The surface covered here is a long stretch of the flagellar assembly factor FliW from Oceanirhabdus, with exposed backbone available for hydrogen bonds and hydrophobic patches bordered by charged residues. An 80-residue minibinder lay across it, using a short strand, helices and an extended tail.

Target sequence: MELISKVHGKIEYTENEVIRFGKGLLGFEGLNNFIIKEIEGNPIFKLMHSLDNMDVAFVIISTFECEKHYEIKLNEDTLSGLQIYEPSDVVLYSIVTLHSEMKNITANLRAPLAVNIKKNLGEQIIINKEEYLVKHPIFKGVTECL

Starting binder: MSEEERKRLLELGWDEDGKGLILTPEIAKRFGIPPLDELSDEELRRVMRSLRRYIRKVIKVRREHGLEDEEITAISVKPR

This is the structural model for those sequences.
């Protein structure tokens, strides 16, 4: 199976790589099917591409990789809907907002994505905590010389 | 629920009622890649270089389609 993206070119995928977001994503009604692929040469940042709109993709990062004190509670409805039975079933991702300057690249810690990696189900969760920013700088304090 | 059962639930990441799953860095470390601030300078440099290359491609393709936004959340060649 393949998708053709103007930004990413041809992306090959298998049916068992498809992740279902039954409620879609905020601001993207009707986008319910995604794949997650590696960005070449980058073990940290990944591409989450829509299969319902070949012109829409997002860069994601594991939430705990960009905020080591992050804590979230997954409630019963989320656990049931995603068929999560233990911590090893789930990964948290945050959507990244890109910028040409690394210091301005941010992750959305207010609305992470919970993904059951064994069942390929996902949900975007809204966190009601003031300390979790929509635009959390990922490379805070990192020098511009890189 | 017994005290032993409650303690076991908390150690596995469950709340005291056994109904919610609490995800923390400690639990994530059992299953994850180390946080960015634990990467060596060389590892971080590779990550940033790779990401910078990717971002340049995204910006270039979008500019060819008339898009010049400074911040890009949804990677698309069409206006929202």

All structures, and every judgment of whether a change strengthened, weakened or preserved binding, were computed rather than measured. Replacements always refer to the binder, and each variant was built on the best design so far.

The first variant, E26A+K29E+R30Q+R56E, changed charged helix residues that had no lasting contact with FliW. It was likely a wash for predicted binding. The binder's Q30 hydrogen-bonded to the target backbone at P87, S88 and V90, perhaps merely replacing bonds to water. The starting design stayed.

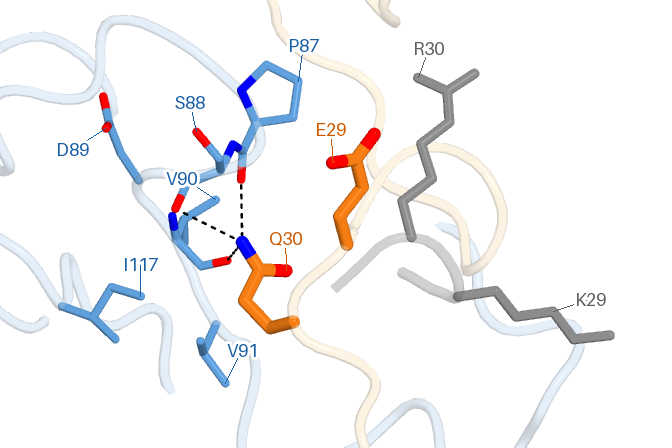
R30Q and K29E near target P87, S88 and V90, with old side chains gray, new ones orange and target residues blue. The close-ups each come from a single predicted structure, whose polar contacts are dashed; the text follows the consensus of the predictions, so the two can differ.

In L23E+P34N+L36Y+I72H, the original strand residue L23 sat among FliW's F64, I72, L74, V90 and L92. In the binder's loops, P34 grazed target E65, L36 touched target I44 and E65, and I72 bonded to the backbone of target L98. This variant was predicted to bind far less tightly. E23 left the hydrophobic pocket, the strand lost its backbone bonds to target I72 and L74, and position 36 lost its bond to target E65. The cost of burying a charge may have dislodged the strand, though L23E was not tested alone.

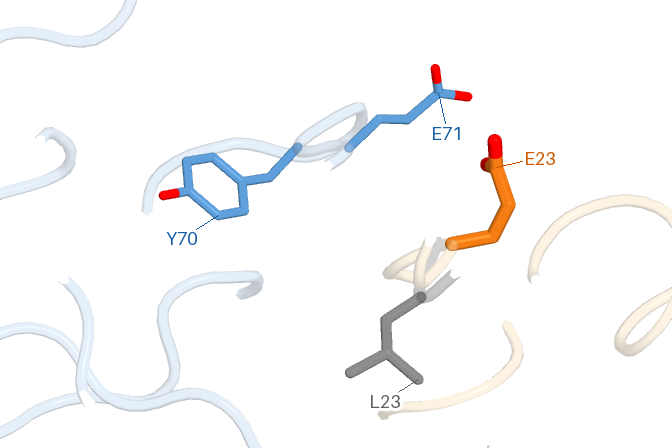
L23E beside target Y70 and E71.

L21F+E71Y replaced a strand leucine resting on FliW's L79 and P87 and a tail glutamate salt-bridged to its K135. Computed affinity held steady. The phenylalanine added packing against target L74, while the tyrosine exchanged the salt bridge for contact with target H99, possibly an even trade.

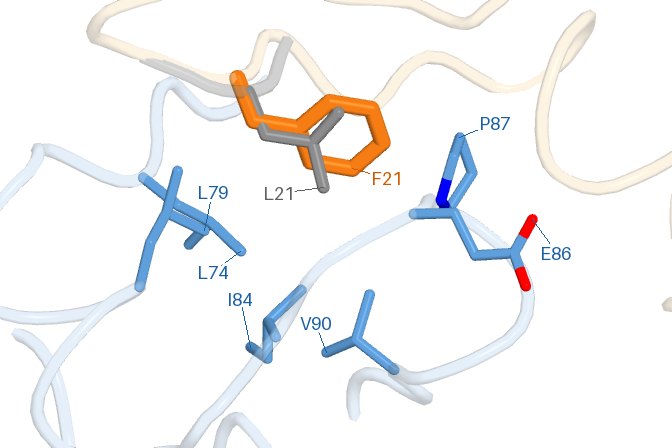
L21F among target L74, L79 and P87.

L51F+I72V altered a long-helix leucine touching FliW's F45, M102 and F139, and the tail residue bonded to its L98. Modeling suggested that the binder retained its affinity. F51 kept target F45 but shifted toward V59, L98 and I105, apparently finding room. V72 preserved the backbone bond, which needs no particular side chain.

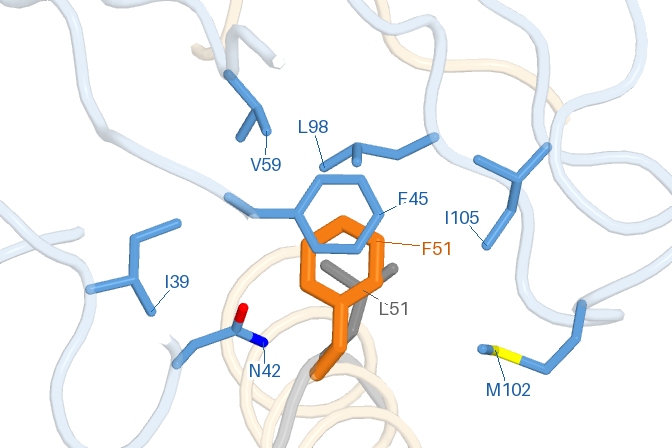
L51F among target F45, V59, L98 and I105.

T24A+I55Y+A74H changed residues that touched, respectively, FliW's E71, its L98 and I105, and its F28 and F58. Taken as a set, the replacements appeared binding-neutral in the model. Y55 reached the backbone of target S100 but gave up target I105, so gains may have offset losses.

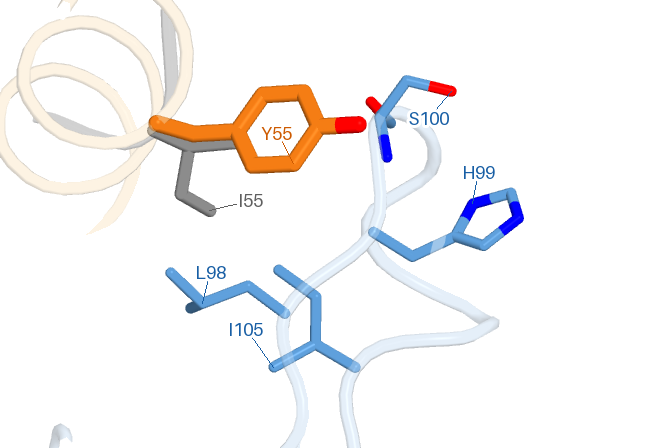
I55Y near target L98, H99 and S100.

L23I+P35L+Y54H revisited the pocket leucine, along with a peripheral loop proline and a helix tyrosine touching FliW's H8, I39 and V59. It appeared inconsequential for predicted binding. Unlike glutamate, isoleucine kept the strand paired and the pocket occupied, suggesting that hydrophobic character mattered more than exact shape. H54 still hydrogen-bonded to target H8.

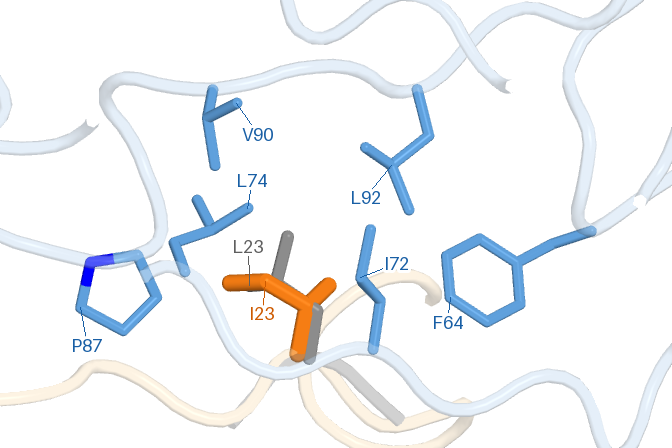
L23I among target F64, I72, L74 and V90.

L21M+L51R replaced the leucines facing FliW's L79 and P87 and its F45, M102 and F139. By the computation, this was likely a setback. M21 touched more of the target, and R51 kept the old neighbors while adding target I105. A charge in such greasy surroundings plausibly outweighed the extra packing, although the two effects were not separated.

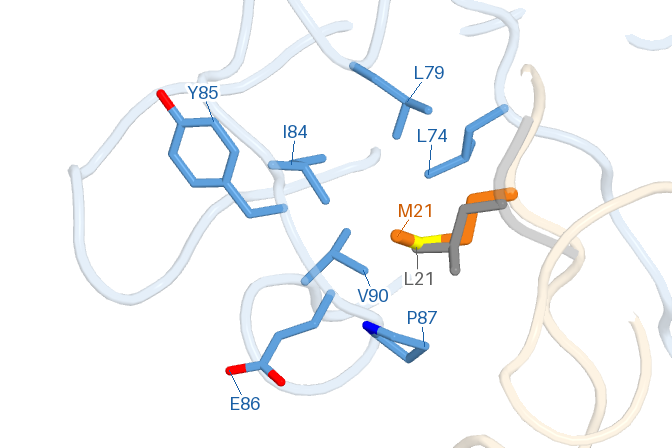
L21M near target L74, L79, I84 and P87.

D37E+I55V+I75V changed a loop aspartate paired with FliW's K68, a helix isoleucine on its L98 and I105, and a tail isoleucine among its V7, A57, F58 and L98. The variant was expected to bind about as tightly as the best design so far. Both valines shed some packing, but the salt bridge and the backbone bond to target A57 survived, which may have sufficed.

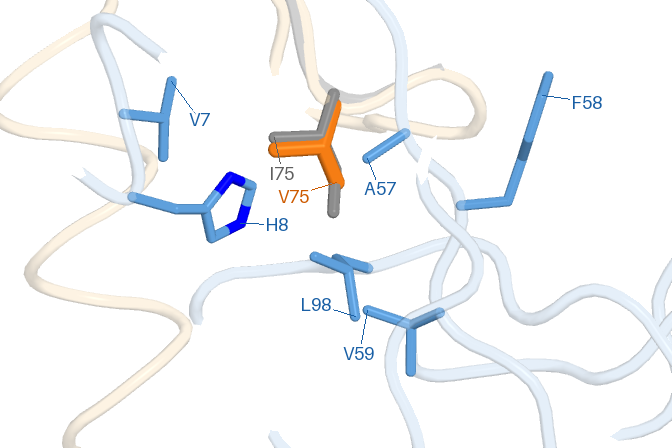
I75V near target V7, H8 and A57.

I22N+R46S+I72T put small polar residues at a strand position touching FliW's E71, a helix position without a partner, and the tail position bonded to its L98. Predicted affinity stayed level. N22 only brushed the target and T72 kept the backbone bond, suggesting that neither isoleucine side chain had contributed much.

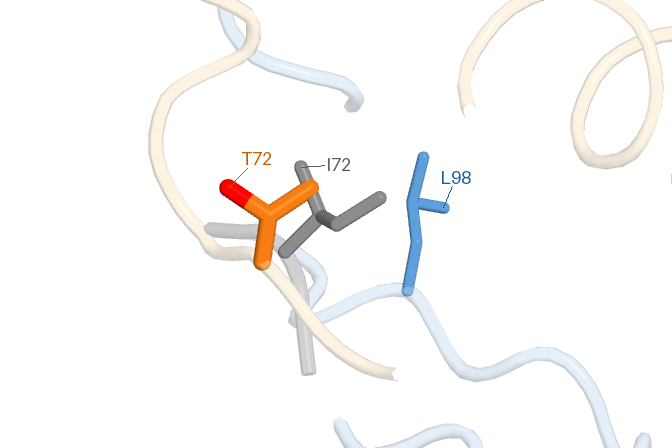
I72T beside target L98.

R45Q+A74P+V77A involved a helix arginine skimming FliW's L146, a tail alanine on its F28 and F58, and a valine against its K6. Modeling again suggested little change in affinity. P74 and A77 kept those partners, which probably explained the tolerance. The starting binder remained the best design so far.

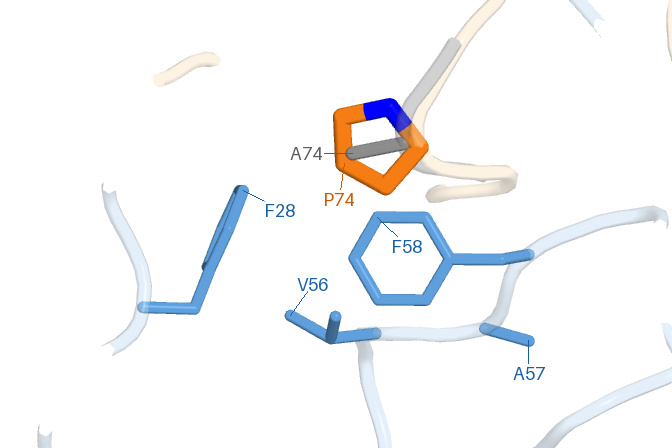
A74P beside target F28 and F58.

D37E+M48E+V77T changed the aspartate paired with FliW's K68, a helix methionine on its M102, F139 and V142, and the valine by its K6. Together they appeared to favor binding in the model, and all were carried forward. T77 added hydrogen bonds to target D55, E37 moved to target P43, I44 and E65, and E48 lost target V142. Threonine resembles valine but offers a hydroxyl, an attractive explanation since D37E had already featured in a neutral variant. Still, V77T was never isolated.

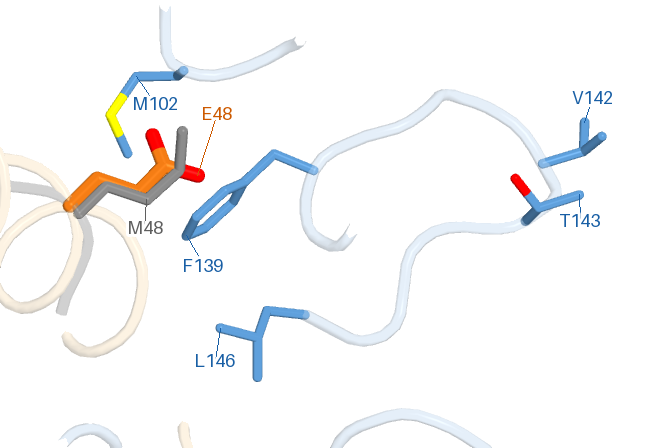
M48E near target M102, F139 and V142.

I59S+I72W+S76K replaced a helix isoleucine touching FliW's S100, the tail isoleucine bonded to its L98, and a serine hydrogen-bonded to its D55. It appeared detrimental to predicted binding and was dropped. W72 kept the backbone bond, but S59 lost contact, and K76 lay against target D55 without a hydrogen bond or salt bridge. Either loss could have contributed.

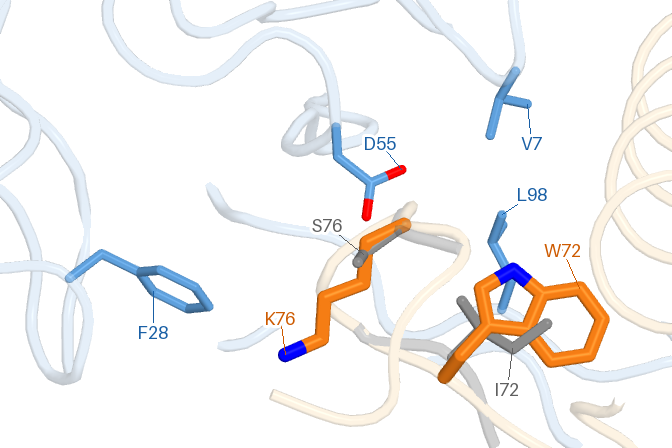
I72W and S76K with target D55 and L98.

F31M+E48M changed a helix phenylalanine on FliW's P87 and S88 and restored methionine where glutamate touched its M102 and F139. This was likely an improvement in computed binding, and it became the best design so far. M31 kept the same partners, while M48 regained target V142. Methionine plausibly suited that hydrophobic patch better, implying that the earlier gain had come despite M48E.

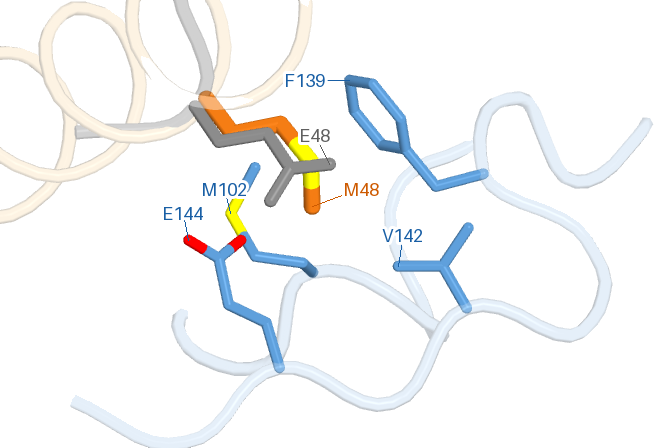
E48M near target M102, F139 and V142.

P34I+E43K+A74I+R80Q covered the proline grazing FliW's E65, the alanine on its F28 and F58, and two charged residues then without stable partners. The variant was predicted to bind more tightly, and all four replacements were kept. I74 packed against target F28 alone, and the other new residues made little or no contact. Elsewhere, binder L36, Y54 and I75 picked up target I61, L98 and H8, respectively, while other contacts disappeared. No clear cause emerged.

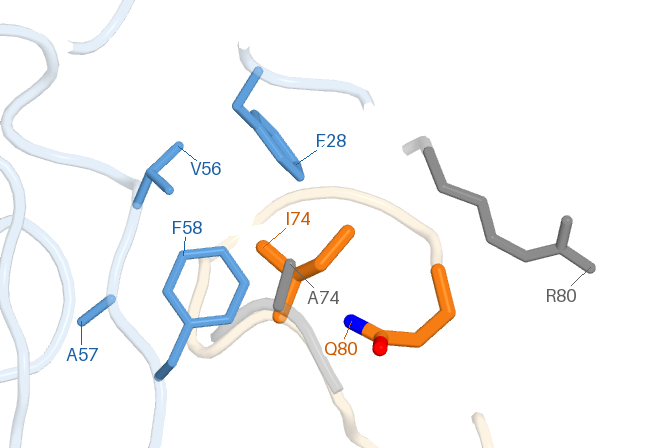
A74I and R80Q with target F28 and F58.

L51W+V61Y enlarged long-helix residues, the first touching FliW's F45 and F139 and the second its V7. Modeling suggested that the binder lost affinity. W51 spread across the hydrophobic patch and Y61 bonded to the backbone of target K6, but binder Y54 and I55 both lost target L98. Tryptophan may have crowded its neighbors where phenylalanine had fitted, though the new tyrosine could share the blame.

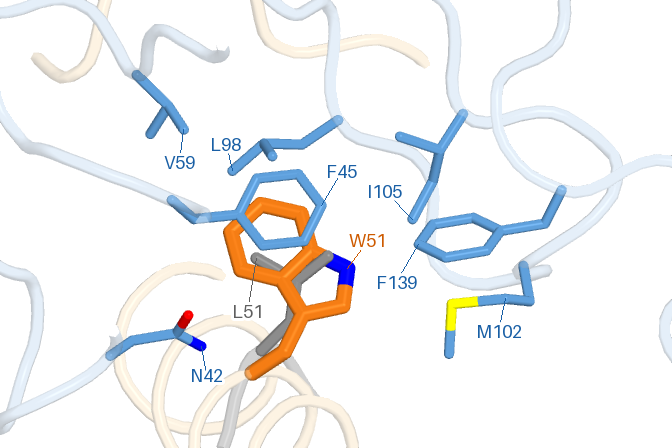
L51W among target F45, L98, M102 and F139.

G20A+M31F+I34T changed a loop glycine skimming FliW's K73, the methionine on its S88, and an isoleucine grazing its F64 and E65. The combination appeared neutral for computed binding and was not kept. A20 packed against target K73, which lost its salt bridge to binder D15. F31 reached target P87, and the result hinted that either phenylalanine or methionine served there.

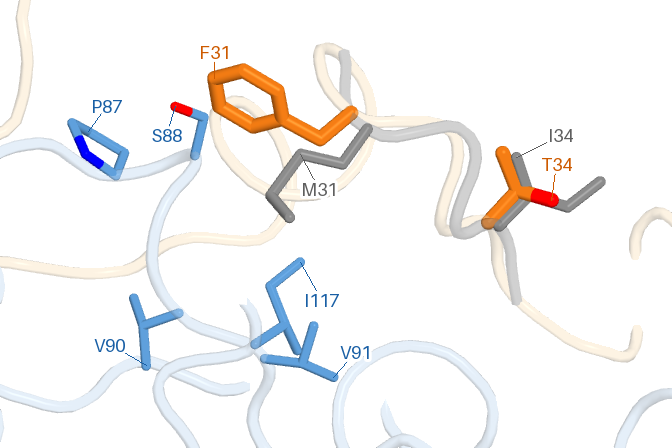
M31F and I34T with target P87, S88 and V91.

K19R+K57Q replaced a loop lysine against FliW's E76 and a helix lysine just reaching its V7 and H8. It appeared to make no real difference to predicted binding. R19 kept the same charge and partner, and Q57 gave up only marginal contact, so probably little was at stake.

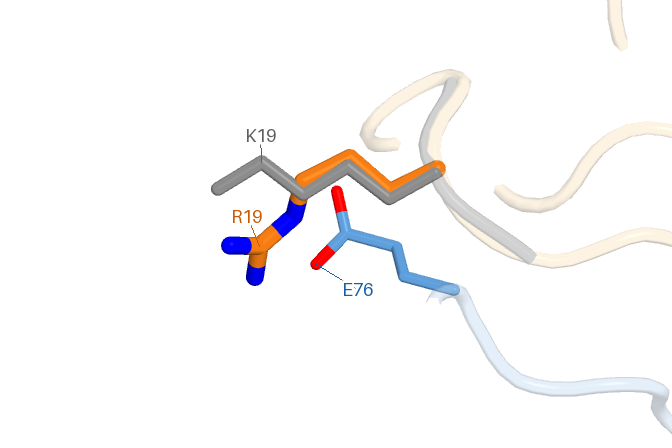
K19R beside target E76.

M31H+E37D+I74A+I75T changed the residues touching FliW's S88, K68 and F28, plus the tail isoleucine nestled among its V7, H8, A57, F58, V59 and L98. The prediction marked it as a likely setback. T75 hydrogen-bonded to the backbone of target A57 but packed only against H8, and A74 traded target F28 for F58. Since valine had been tolerated at binder position 75, threonine's polarity was a reasonable suspect, though the accompanying replacements may also have mattered.

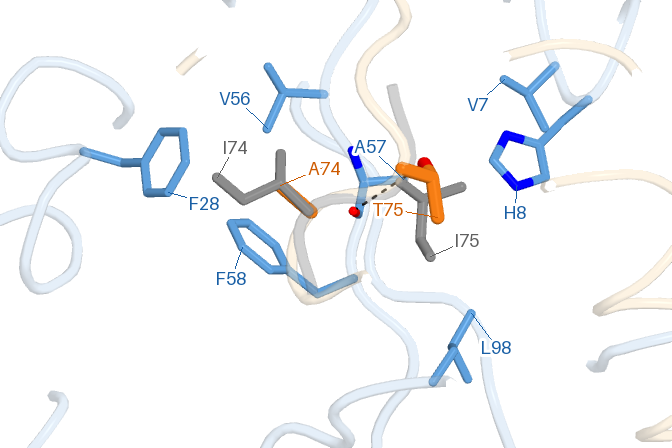
I75T and I74A near target H8, F28, A57 and F58.

The best design overall was the one produced by P34I+E43K+A74I+R80Q. It differed from the start by F31M+P34I+D37E+E43K+A74I+V77T+R80Q and was predicted to bind far better, with a confidently modeled interface.

Final binder: MSEEERKRLLELGWDEDGKGLILTPEIAKRMGIIPLEELSDEKLRRVMRSLRRYIRKVIKVRREHGLEDEEITIISTKPQ

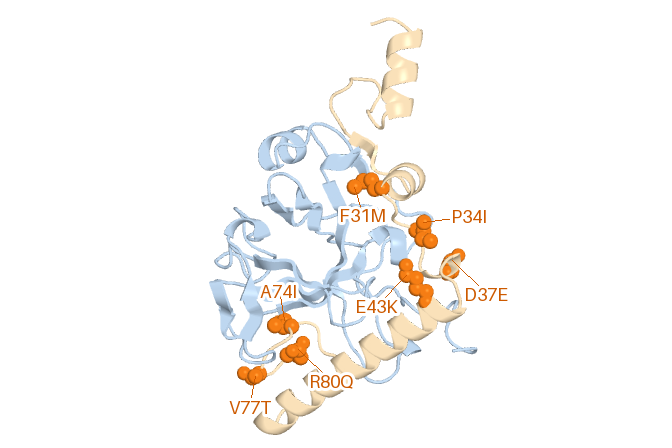
The final complex, with FliW pale blue, the binder pale orange and side chains that differ from the start shown as orange spheres.

The predictions favored a binder anchored by its strand, long helix and tail, although replacements always came in groups and individual preferences remain inferences. On the strand, that meant hydrophobic residues at 21 and 23, with the backbone paired to FliW's L74 and I72. On the long helix, it meant methionine at 48 and leucine or phenylalanine at 51 against the patch around target F45 and F139, plus a hydrogen-bonding ring at 54 for target H8. In the tail, it meant backbone bonds to target L98 and A57, isoleucine at 74, isoleucine or valine at 75, and small hydroxyl-bearing residues at 76 and 77 near target D55.

Binder positions 22 and 72 seemed tolerant of different side chains. The predictions argued against charge at 23 or 51, tryptophan's bulk at 51 and a polar residue at 75, and they did not reward extra contacts for their own sake.